# An antibody Fv against an arginine-rich face of a Ruegeria integrase

An arginine-rich surface poses a mixed chemical problem. Each arginine ends in a positive charge but sits on a long, flexible, partly nonpolar stalk, and here these side chains share the site with aromatic residues, leucines and accessible backbone. The target is an integrase from Ruegeria, possibly a single domain of it, and the binder is an antibody Fv. All structures and outcomes below are a model's predictions and have not been measured.

Target sequence: MTEHHETSAHYKRVLFTLGRYRVAVCKDDLQWLFQQRVTVRTCAGARWRNLGYCTTRNALLRFQHRFLGVSSPELAALPDTFKAGGWN

Starting design: VH: EVQLLESGGGLVQPGGSLRLSCAASGFTFSYIAMSWVRQAPGKGLEWVSAISDSGGSTYYADSVKGRFTISRDNSKNTLYLQMNSLRDEDTAVYYCAKVLGDSNNYYFADWGQGTLVTVSS VL: DIQMTQSPSSLSASVGDRVTITCQASQDNDSYLNWYQQRPGKAPKLLIFEDDALQTGVPSRFSGSGSGTDFTFTISSLQPEDIATYYCQQSYNGITTFGQGTKLEIK

In silico complex, binder last:
Amino acid sequence: MTEHHETSAHYKRVLFTLGRYRVAVCKDDLQWLFQQRVTVRTCAGARWRNLGYCTTRNALLRFQHRFLGVSSPELAALPDTFKAGGWN
Amino acid sequence: EVQLLESGGGLVQPGGSLRLSCAASGFTFSYIAMSWVRQAPGKGLEWVSAISDSGGSTYYADSVKGRFTISRDNSKNTLYLQMNSLRDEDTAVYYCAKVLGDSNNYYFADWGQGTLVTVSS
Amino acid sequence: DIQMTQSPSSLSASVGDRVTITCQASQDNDSYLNWYQQRPGKAPKLLIFEDDALQTGVPSRFSGSGSGTDFTFTISSLQPEDIATYYCQQSYNGITTFGQGTKLEIK
């Protein structure tokens, strides 16, 4: 079992976490993921559910408002669009 | 701070119509789903309807489907409930609520103080 | 259709008591459960969201737990201001359902 699954609790490419939500970079380095922590165990041990796949900060902002009702400095610090290899 | 102010309640005859409004402030209204929840005197909470942030998706309890229409005007930060063919059992305090989550997992983060609708002969 | 059954329907307890209210969903839709407080004459207020997360400004004596179809709400040490009716709530496929409520009174 590898920790490269995007829904794993141990996935490495997480940009930030806000409560039960996080923003990560997809495994193929193509887009941001907006994810929600879940309590239901899966057979792969995944602890997160994908809610959105975003190539723009504005799309992430809409997801964050929908689920958290607020903006955040972490999201504001992202570039306007996803850029491979530049998120670190 | 989030503020939700319902208006438009009152006394109406069975079969009549009434339109409720909810003025919202303190958050980006166009990004946030909204809902109506009601409570008959001395009774529990009953969900009525919900609407997505854009207004593109609407949902209704079976008890009001076909008679009530939820809508929103994002340019005016206002949520509406058009109630037609009113019945005695529609008598309740109607609450406007700010919704967080998606269609499969949502909850009511903030509530207005309610407006009373009385349907009586 | 989700049906939510709360137990008990009413409860009387003393200040300082641990209070437990349960909520059972008729089916498991992998949905979170939420808890609300409604004091007499007031609008409802969110206390616990997404099973166990405490809403901002809510005292730490309130907590939620459970999963699947069986959920528990706890007040660790009852205070006089906790007189209220408590509701559980779940949503799925656009539809939401509240439990019937639990009326809590102080002895």

Numbering runs sequentially along each chain rather than following an antibody scheme. Binder residues are marked heavy or light, and all others belong to the target.

At the start, heavy CDR-H1 and CDR-H3 meet the helical stretch from Leu61 to Leu68 and the loop residue Gly69. The light chain faces Arg20, in a loop, and the strand residues Tyr21, Gln36, Arg37 and Arg49. Each mutant is built on the running best, initially this design.

## Heavy L100I and light D30V

The predicted direction of binding for heavy L100I with light D30V is sharply downward. Heavy Leu100, in CDR-H3, packs against Leu68 and Gly69, while light Asp30, in CDR-L1, forms a salt bridge with Arg49. Isoleucine stays hydrophobic but branches nearer the backbone, and valine removes the charge. Either could matter, but the mutant has no reliable pose in which to check. The starting design stays.

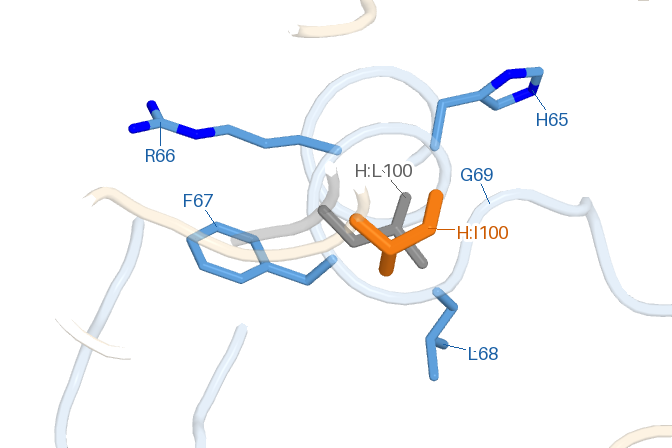
Heavy L100I near Leu68 and Gly69, with the old side chain gray, the new one orange and target residues blue. These views use one predicted model apiece and draw its polar contacts as dashes; the text counts only contacts that most of the models share.

## Heavy T28S and K98Q

Against the running best, heavy T28S with K98Q is predicted to make a much poorer binder. Heavy Thr28 in CDR-H1 only grazes His65, and heavy Lys98 at the base of CDR-H3 only grazes Gly69. Such marginal contacts do not explain the drop, and the mutant cannot be placed with confidence. An effect on loop shape is possible. Neither mutation is kept.

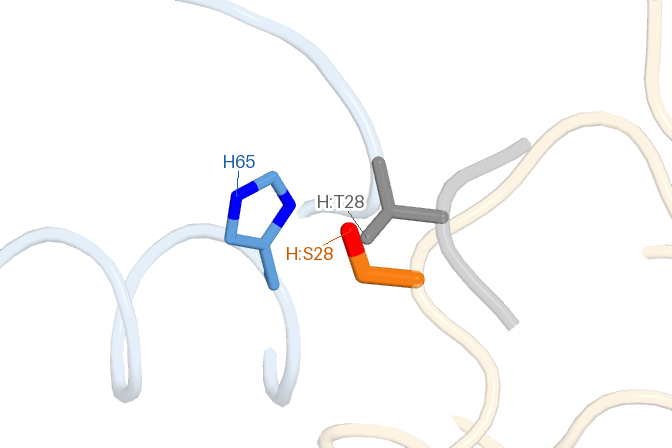
Heavy T28S beside His65.

## Heavy I32H and Y107V

In the modelled complex, heavy I32H with Y107V is an affinity-reducing change. Heavy Ile32 in CDR-H1 rests against His65, and heavy Tyr107 in CDR-H3 just reaches Phe67. Histidine makes the first site more polar, and valine shortens the second. Poorer packing along the helix is a plausible cause, though the new pose is uncertain. Both are dropped.

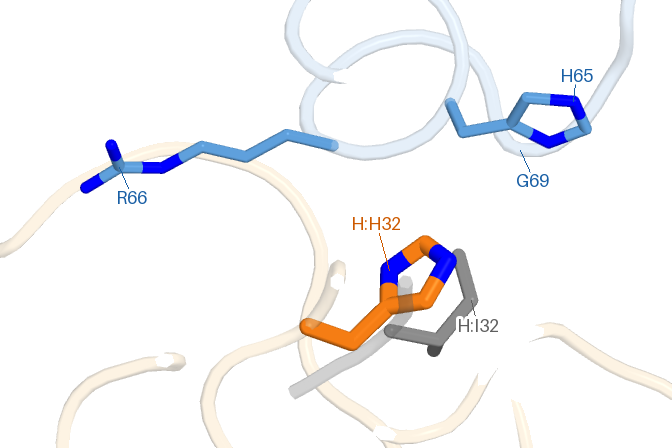
Heavy I32H with His65, Arg66 and Gly69.

## Heavy N105L and light E50Q

The heavy N105L, light E50Q mutant will presumably bind far more weakly than the running best. Heavy Asn105 in CDR-H3 merely brushes Arg49. Light Glu50 in CDR-L2 does much more: it packs against Arg20 and Tyr21, hydrogen-bonds to Tyr21, and holds Arg20 through a salt bridge and a backbone hydrogen bond. Glutamine keeps the shape but loses the charge, making it the likelier culprit, although the leucine may contribute. No dependable pose emerges, and the pair is set aside.

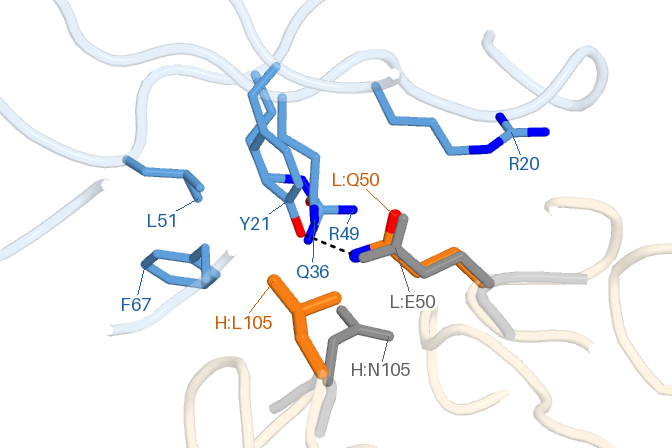
Light E50Q and heavy N105L with Arg20, Tyr21, Arg49 and Phe67.

## Heavy Y107R and light L33V

The affinity of the heavy Y107R, light L33V mutant is estimated to be higher than that of the running best. Where heavy Tyr107 hardly reaches Phe67, heavy Arg107 hydrogen-bonds to its backbone. A long, flexible donor seems to suit this spot near the end of the helix, despite the target's own positive charge. Light position 33, in CDR-L1, has no lasting target contact as either leucine or valine, though an indirect contribution is possible. The gain comes even as the salt bridge from light Asp30 to Arg49 disappears. This mutant becomes the running best.

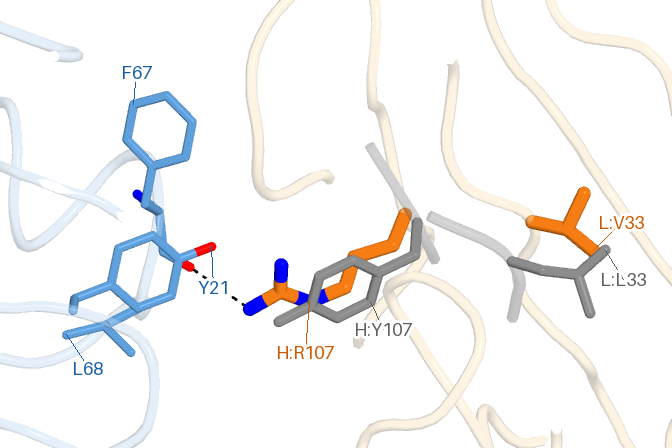
Heavy Y107R and light L33V with Tyr21, Phe67 and Leu68.

## Heavy D53F and L100E

Together, heavy D53F and L100E are predicted to compromise affinity severely. Heavy Asp53 in CDR-H2 forms a salt bridge with Arg62, which phenylalanine cannot do. Glutamate, meanwhile, brings a charge to where heavy Leu100 packs on Leu68 and Gly69. Both look like chemical mismatches, but the model finds no convincing pose. The running best stands.

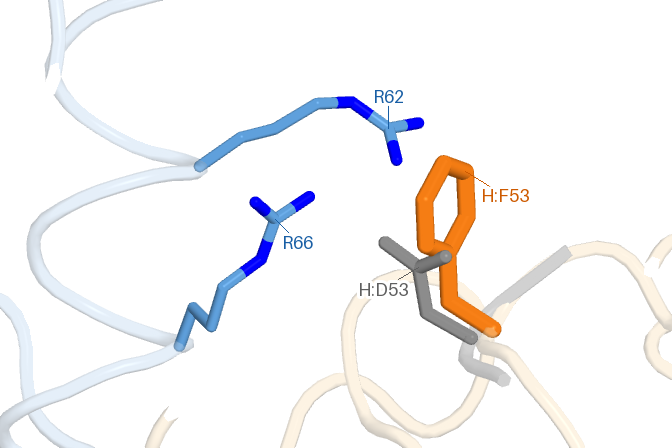
Heavy D53F, laid onto the earlier design's pose, near Arg62 and Arg66.

## Heavy R107A and light Y32P

With heavy R107A and light Y32P, predicted binding moves steeply downward. Alanine lacks the side chain with which heavy Arg107 reaches the Phe67 backbone. Proline removes the ring that light Tyr32 lays against Gln36 and may also distort CDR-L1. With both chains altered and the pose unresolved, the blame cannot be divided. Neither mutation goes forward.

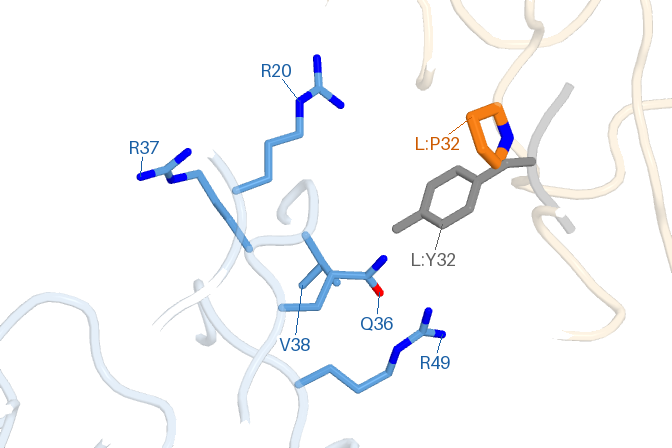
Light Y32P with Arg20, Gln36 and Arg37.

## Heavy L100G and G101A

Heavy L100G with G101A is predicted to leave the binder far poorer than the running best. The first mutation strips away the side chain that meets Leu68 and Gly69. The second adds a methyl group at heavy Gly101, whose backbone hydrogen-bonds to the backbone of Arg66. So close an approach may need glycine's small size or flexibility, though there is no trustworthy pose to confirm it. Both are discarded.

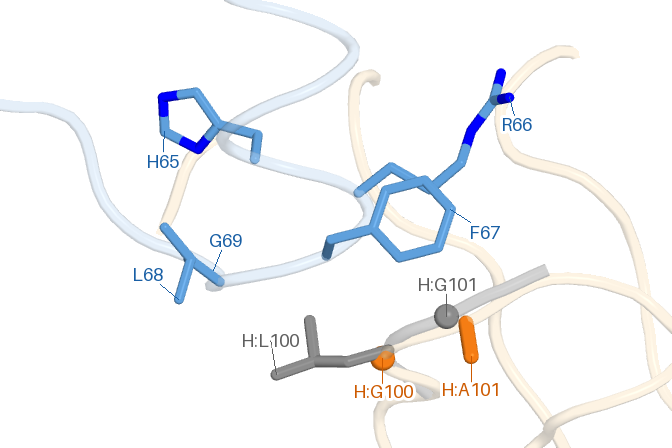
Heavy L100G and G101A, laid onto the earlier design's pose, along His65 to Gly69.

## Heavy Y31L and G101D

For the complex, heavy Y31L with G101D is computed to be a strongly affinity-reducing change. Heavy Tyr31 in CDR-H1 lies across Leu61, Arg62 and His65 and hydrogen-bonds to Asn58. Leucine offers neither the broad ring nor the hydroxyl. Aspartate might seem a natural partner for Arg66, but heavy Gly101 binds that residue's backbone, and a side chain may get in the way. The mutant's placement is unclear, and it is not kept.

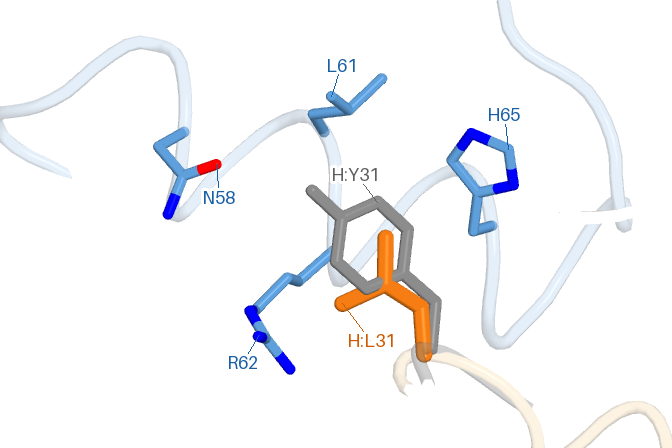
Heavy Y31L, laid onto the earlier design's pose, with Asn58, Leu61, Arg62 and His65.

## Heavy L100Q and D102L

The heavy L100Q, D102L mutant is expected to show much weaker binding than the running best. Glutamine puts a polar amide at the contact with Leu68 and Gly69. Heavy Asp102 packs on Phe67, where leucine looks chemically reasonable, so either it cannot offset the glutamine or it does harm of its own. Without a credible pose, the question stays open. The running best is unchanged.

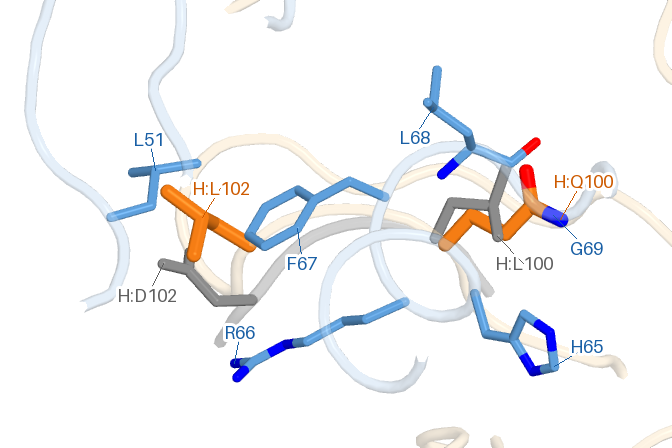
Heavy L100Q and D102L with Phe67, Leu68 and Gly69.

## Heavy N105Q and light Y32F

With heavy N105Q and light Y32F, estimated affinity is higher than that of the running best. Heavy Asn105 only skims Gln36, whereas heavy Gln105, one methylene longer, hydrogen-bonds to it and packs on Phe67. Light Phe32 keeps the tyrosine's packing on Gln36 and also lies against Arg20, suggesting that the hydroxyl is dispensable. Both mutations add contact, so they share the possible credit. The pair is carried forward.

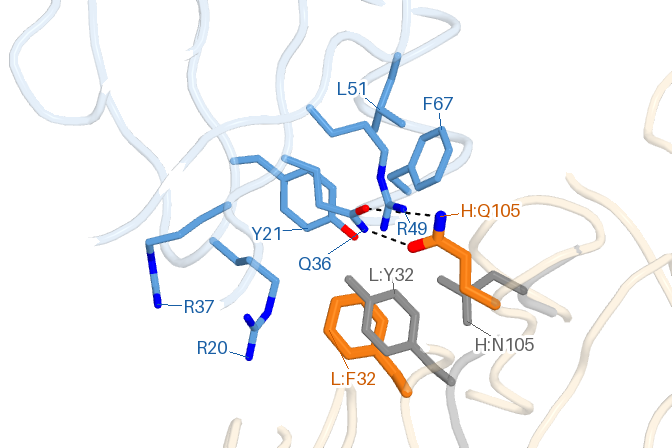
Light Y32F and heavy N105Q with Arg20, Gln36 and Phe67.

## Light F32D and D52G

Light F32D with D52G compromises predicted affinity. Light Asp32 gains a salt bridge to Arg20 but gives up the ring's packing on Arg20 and Gln36. In CDR-L2, light Gly52 loses the aspartate's salt bridge to Arg20 and makes no stable contact. Light Glu50 also loses its salt bridge and backbone hydrogen bond to that arginine. The new charge pair apparently cannot replace the network it accompanies the loss of. Neither mutation is retained.

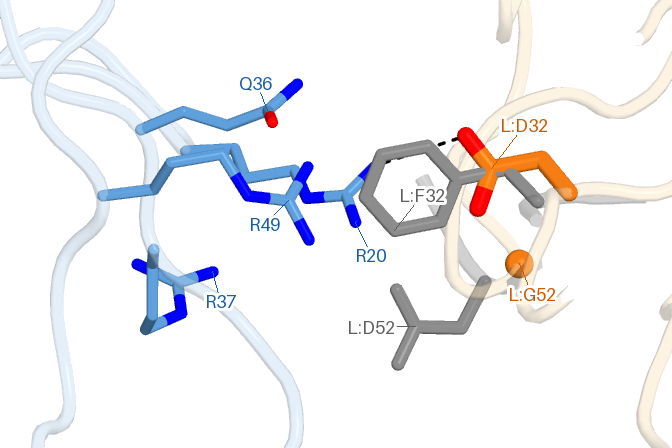
Light F32D and D52G with Arg20 and Gln36.

## Heavy Y31N and L100S

For heavy Y31N with L100S, the computed direction of binding is far downward. Small polar side chains replace heavy Tyr31, which covers Leu61, Arg62 and His65, and heavy Leu100, which meets Leu68 and Gly69. The binder probably loses packing at both ends of this stretch, though its pose is no longer well defined. The running best remains.

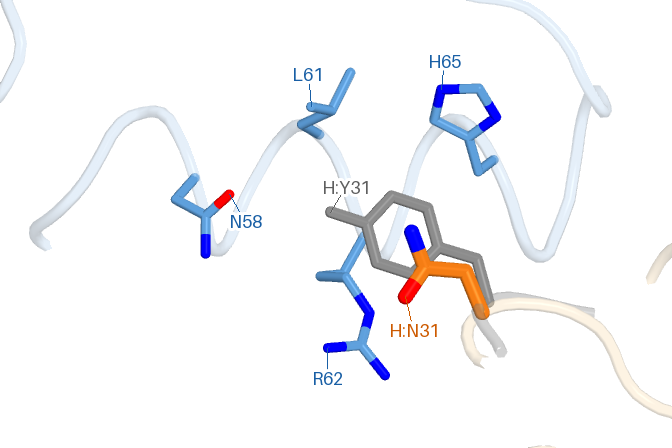
Heavy Y31N, laid onto the earlier design's pose, with Leu61, Arg62 and His65.

## Heavy S30Y and I32L

Against the running best, heavy S30Y with I32L is predicted to make a better binder. Heavy Ser30 in CDR-H1 has little contact with Arg62, while heavy Tyr30 packs against it and hydrogen-bonds to it through the binder's backbone. Heavy Leu32 only grazes His65 and Arg66, where isoleucine packs on His65, and heavy Leu100 loses its contact with Leu68. An aromatic ring against the arginine is thus the likelier source of the gain, although it is not tested alone. Both mutations join the running best.

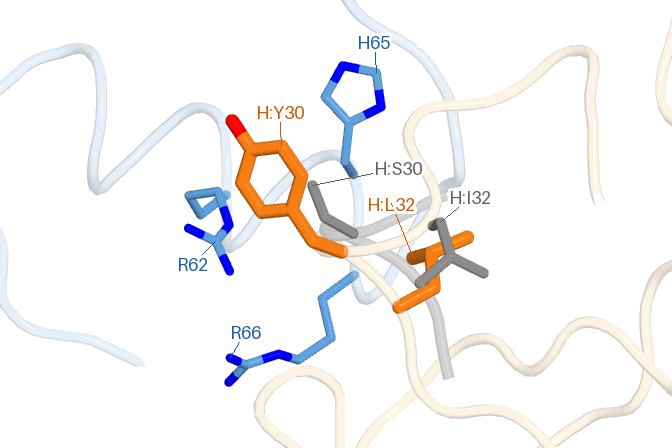
Heavy I32L and S30Y with Arg62, His65 and Arg66.

## Heavy R107Y and light D30G

Heavy R107Y with light D30G is modelled as a heavily affinity-reducing change. Restoring tyrosine removes the arginine that bonds to the Phe67 backbone. Glycine removes the salt bridge from light Asp30 to Arg49, which is present again in the running best. Earlier designs hold a pose without one or the other contact, so their joint loss, or a looser CDR-L1, may be why this mutant settles into no clear pose. It is not adopted.

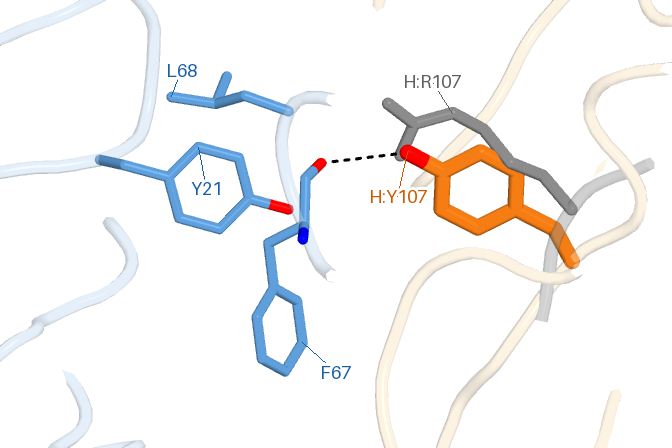
Heavy R107Y with Tyr21, Phe67 and Leu68.

## The overall best design

The best design carries heavy S30Y, I32L, N105Q and Y107R with light Y32F and L33V. It is predicted to bind far better than the start, with a confidently modelled interface.

Final design: VH: EVQLLESGGGLVQPGGSLRLSCAASGFTFYYLAMSWVRQAPGKGLEWVSAISDSGGSTYYADSVKGRFTISRDNSKNTLYLQMNSLRDEDTAVYYCAKVLGDSNQYRFADWGQGTLVTVSS VL: DIQMTQSPSSLSASVGDRVTITCQASQDNDSFVNWYQQRPGKAPKLLIFEDDALQTGVPSRFSGSGSGTDFTFTISSLQPEDIATYYCQQSYNGITTFGQGTKLEIK

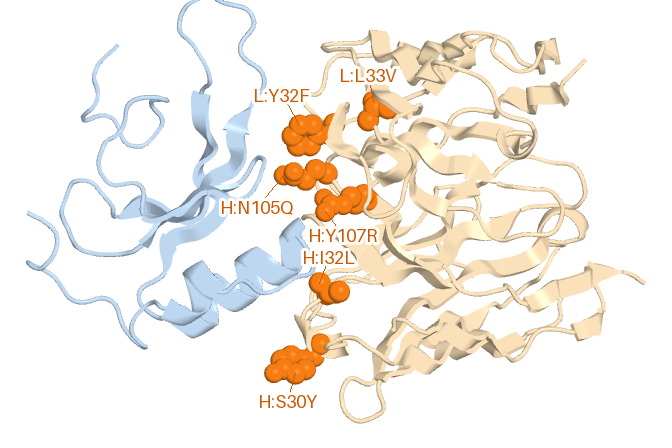
The whole final complex, with the target pale blue, the binder pale orange and side chains that differ from the start as orange spheres.

## What this target wants from a binder

The predictions favor acidic side chains facing the arginines: light Glu50 and Asp52 at Arg20, light Asp30 at Arg49, light Asp28 at Arg41, and heavy Asp53 at Arg62 and Arg66. They favor aromatic rings alongside, with heavy Tyr30 and Tyr31 on Arg62, the latter also on His65, and light Phe32 on Arg20 and Gln36.

In CDR-H3, they favor heavy Leu100 against Gly69, heavy Gly101 at the Arg66 backbone and heavy Asp102 against Phe67. Long hydrogen-bonding side chains complete the loop, heavy Gln105 reaching Gln36 and heavy Arg107 reaching the Phe67 backbone.

The predictions argue against removing the acids, giving up the rings at heavy 31 or light 32, adding a side chain at heavy 101, or replacing heavy Leu100, even with isoleucine. Because every mutation comes with a partner, these preferences for individual positions remain inferences.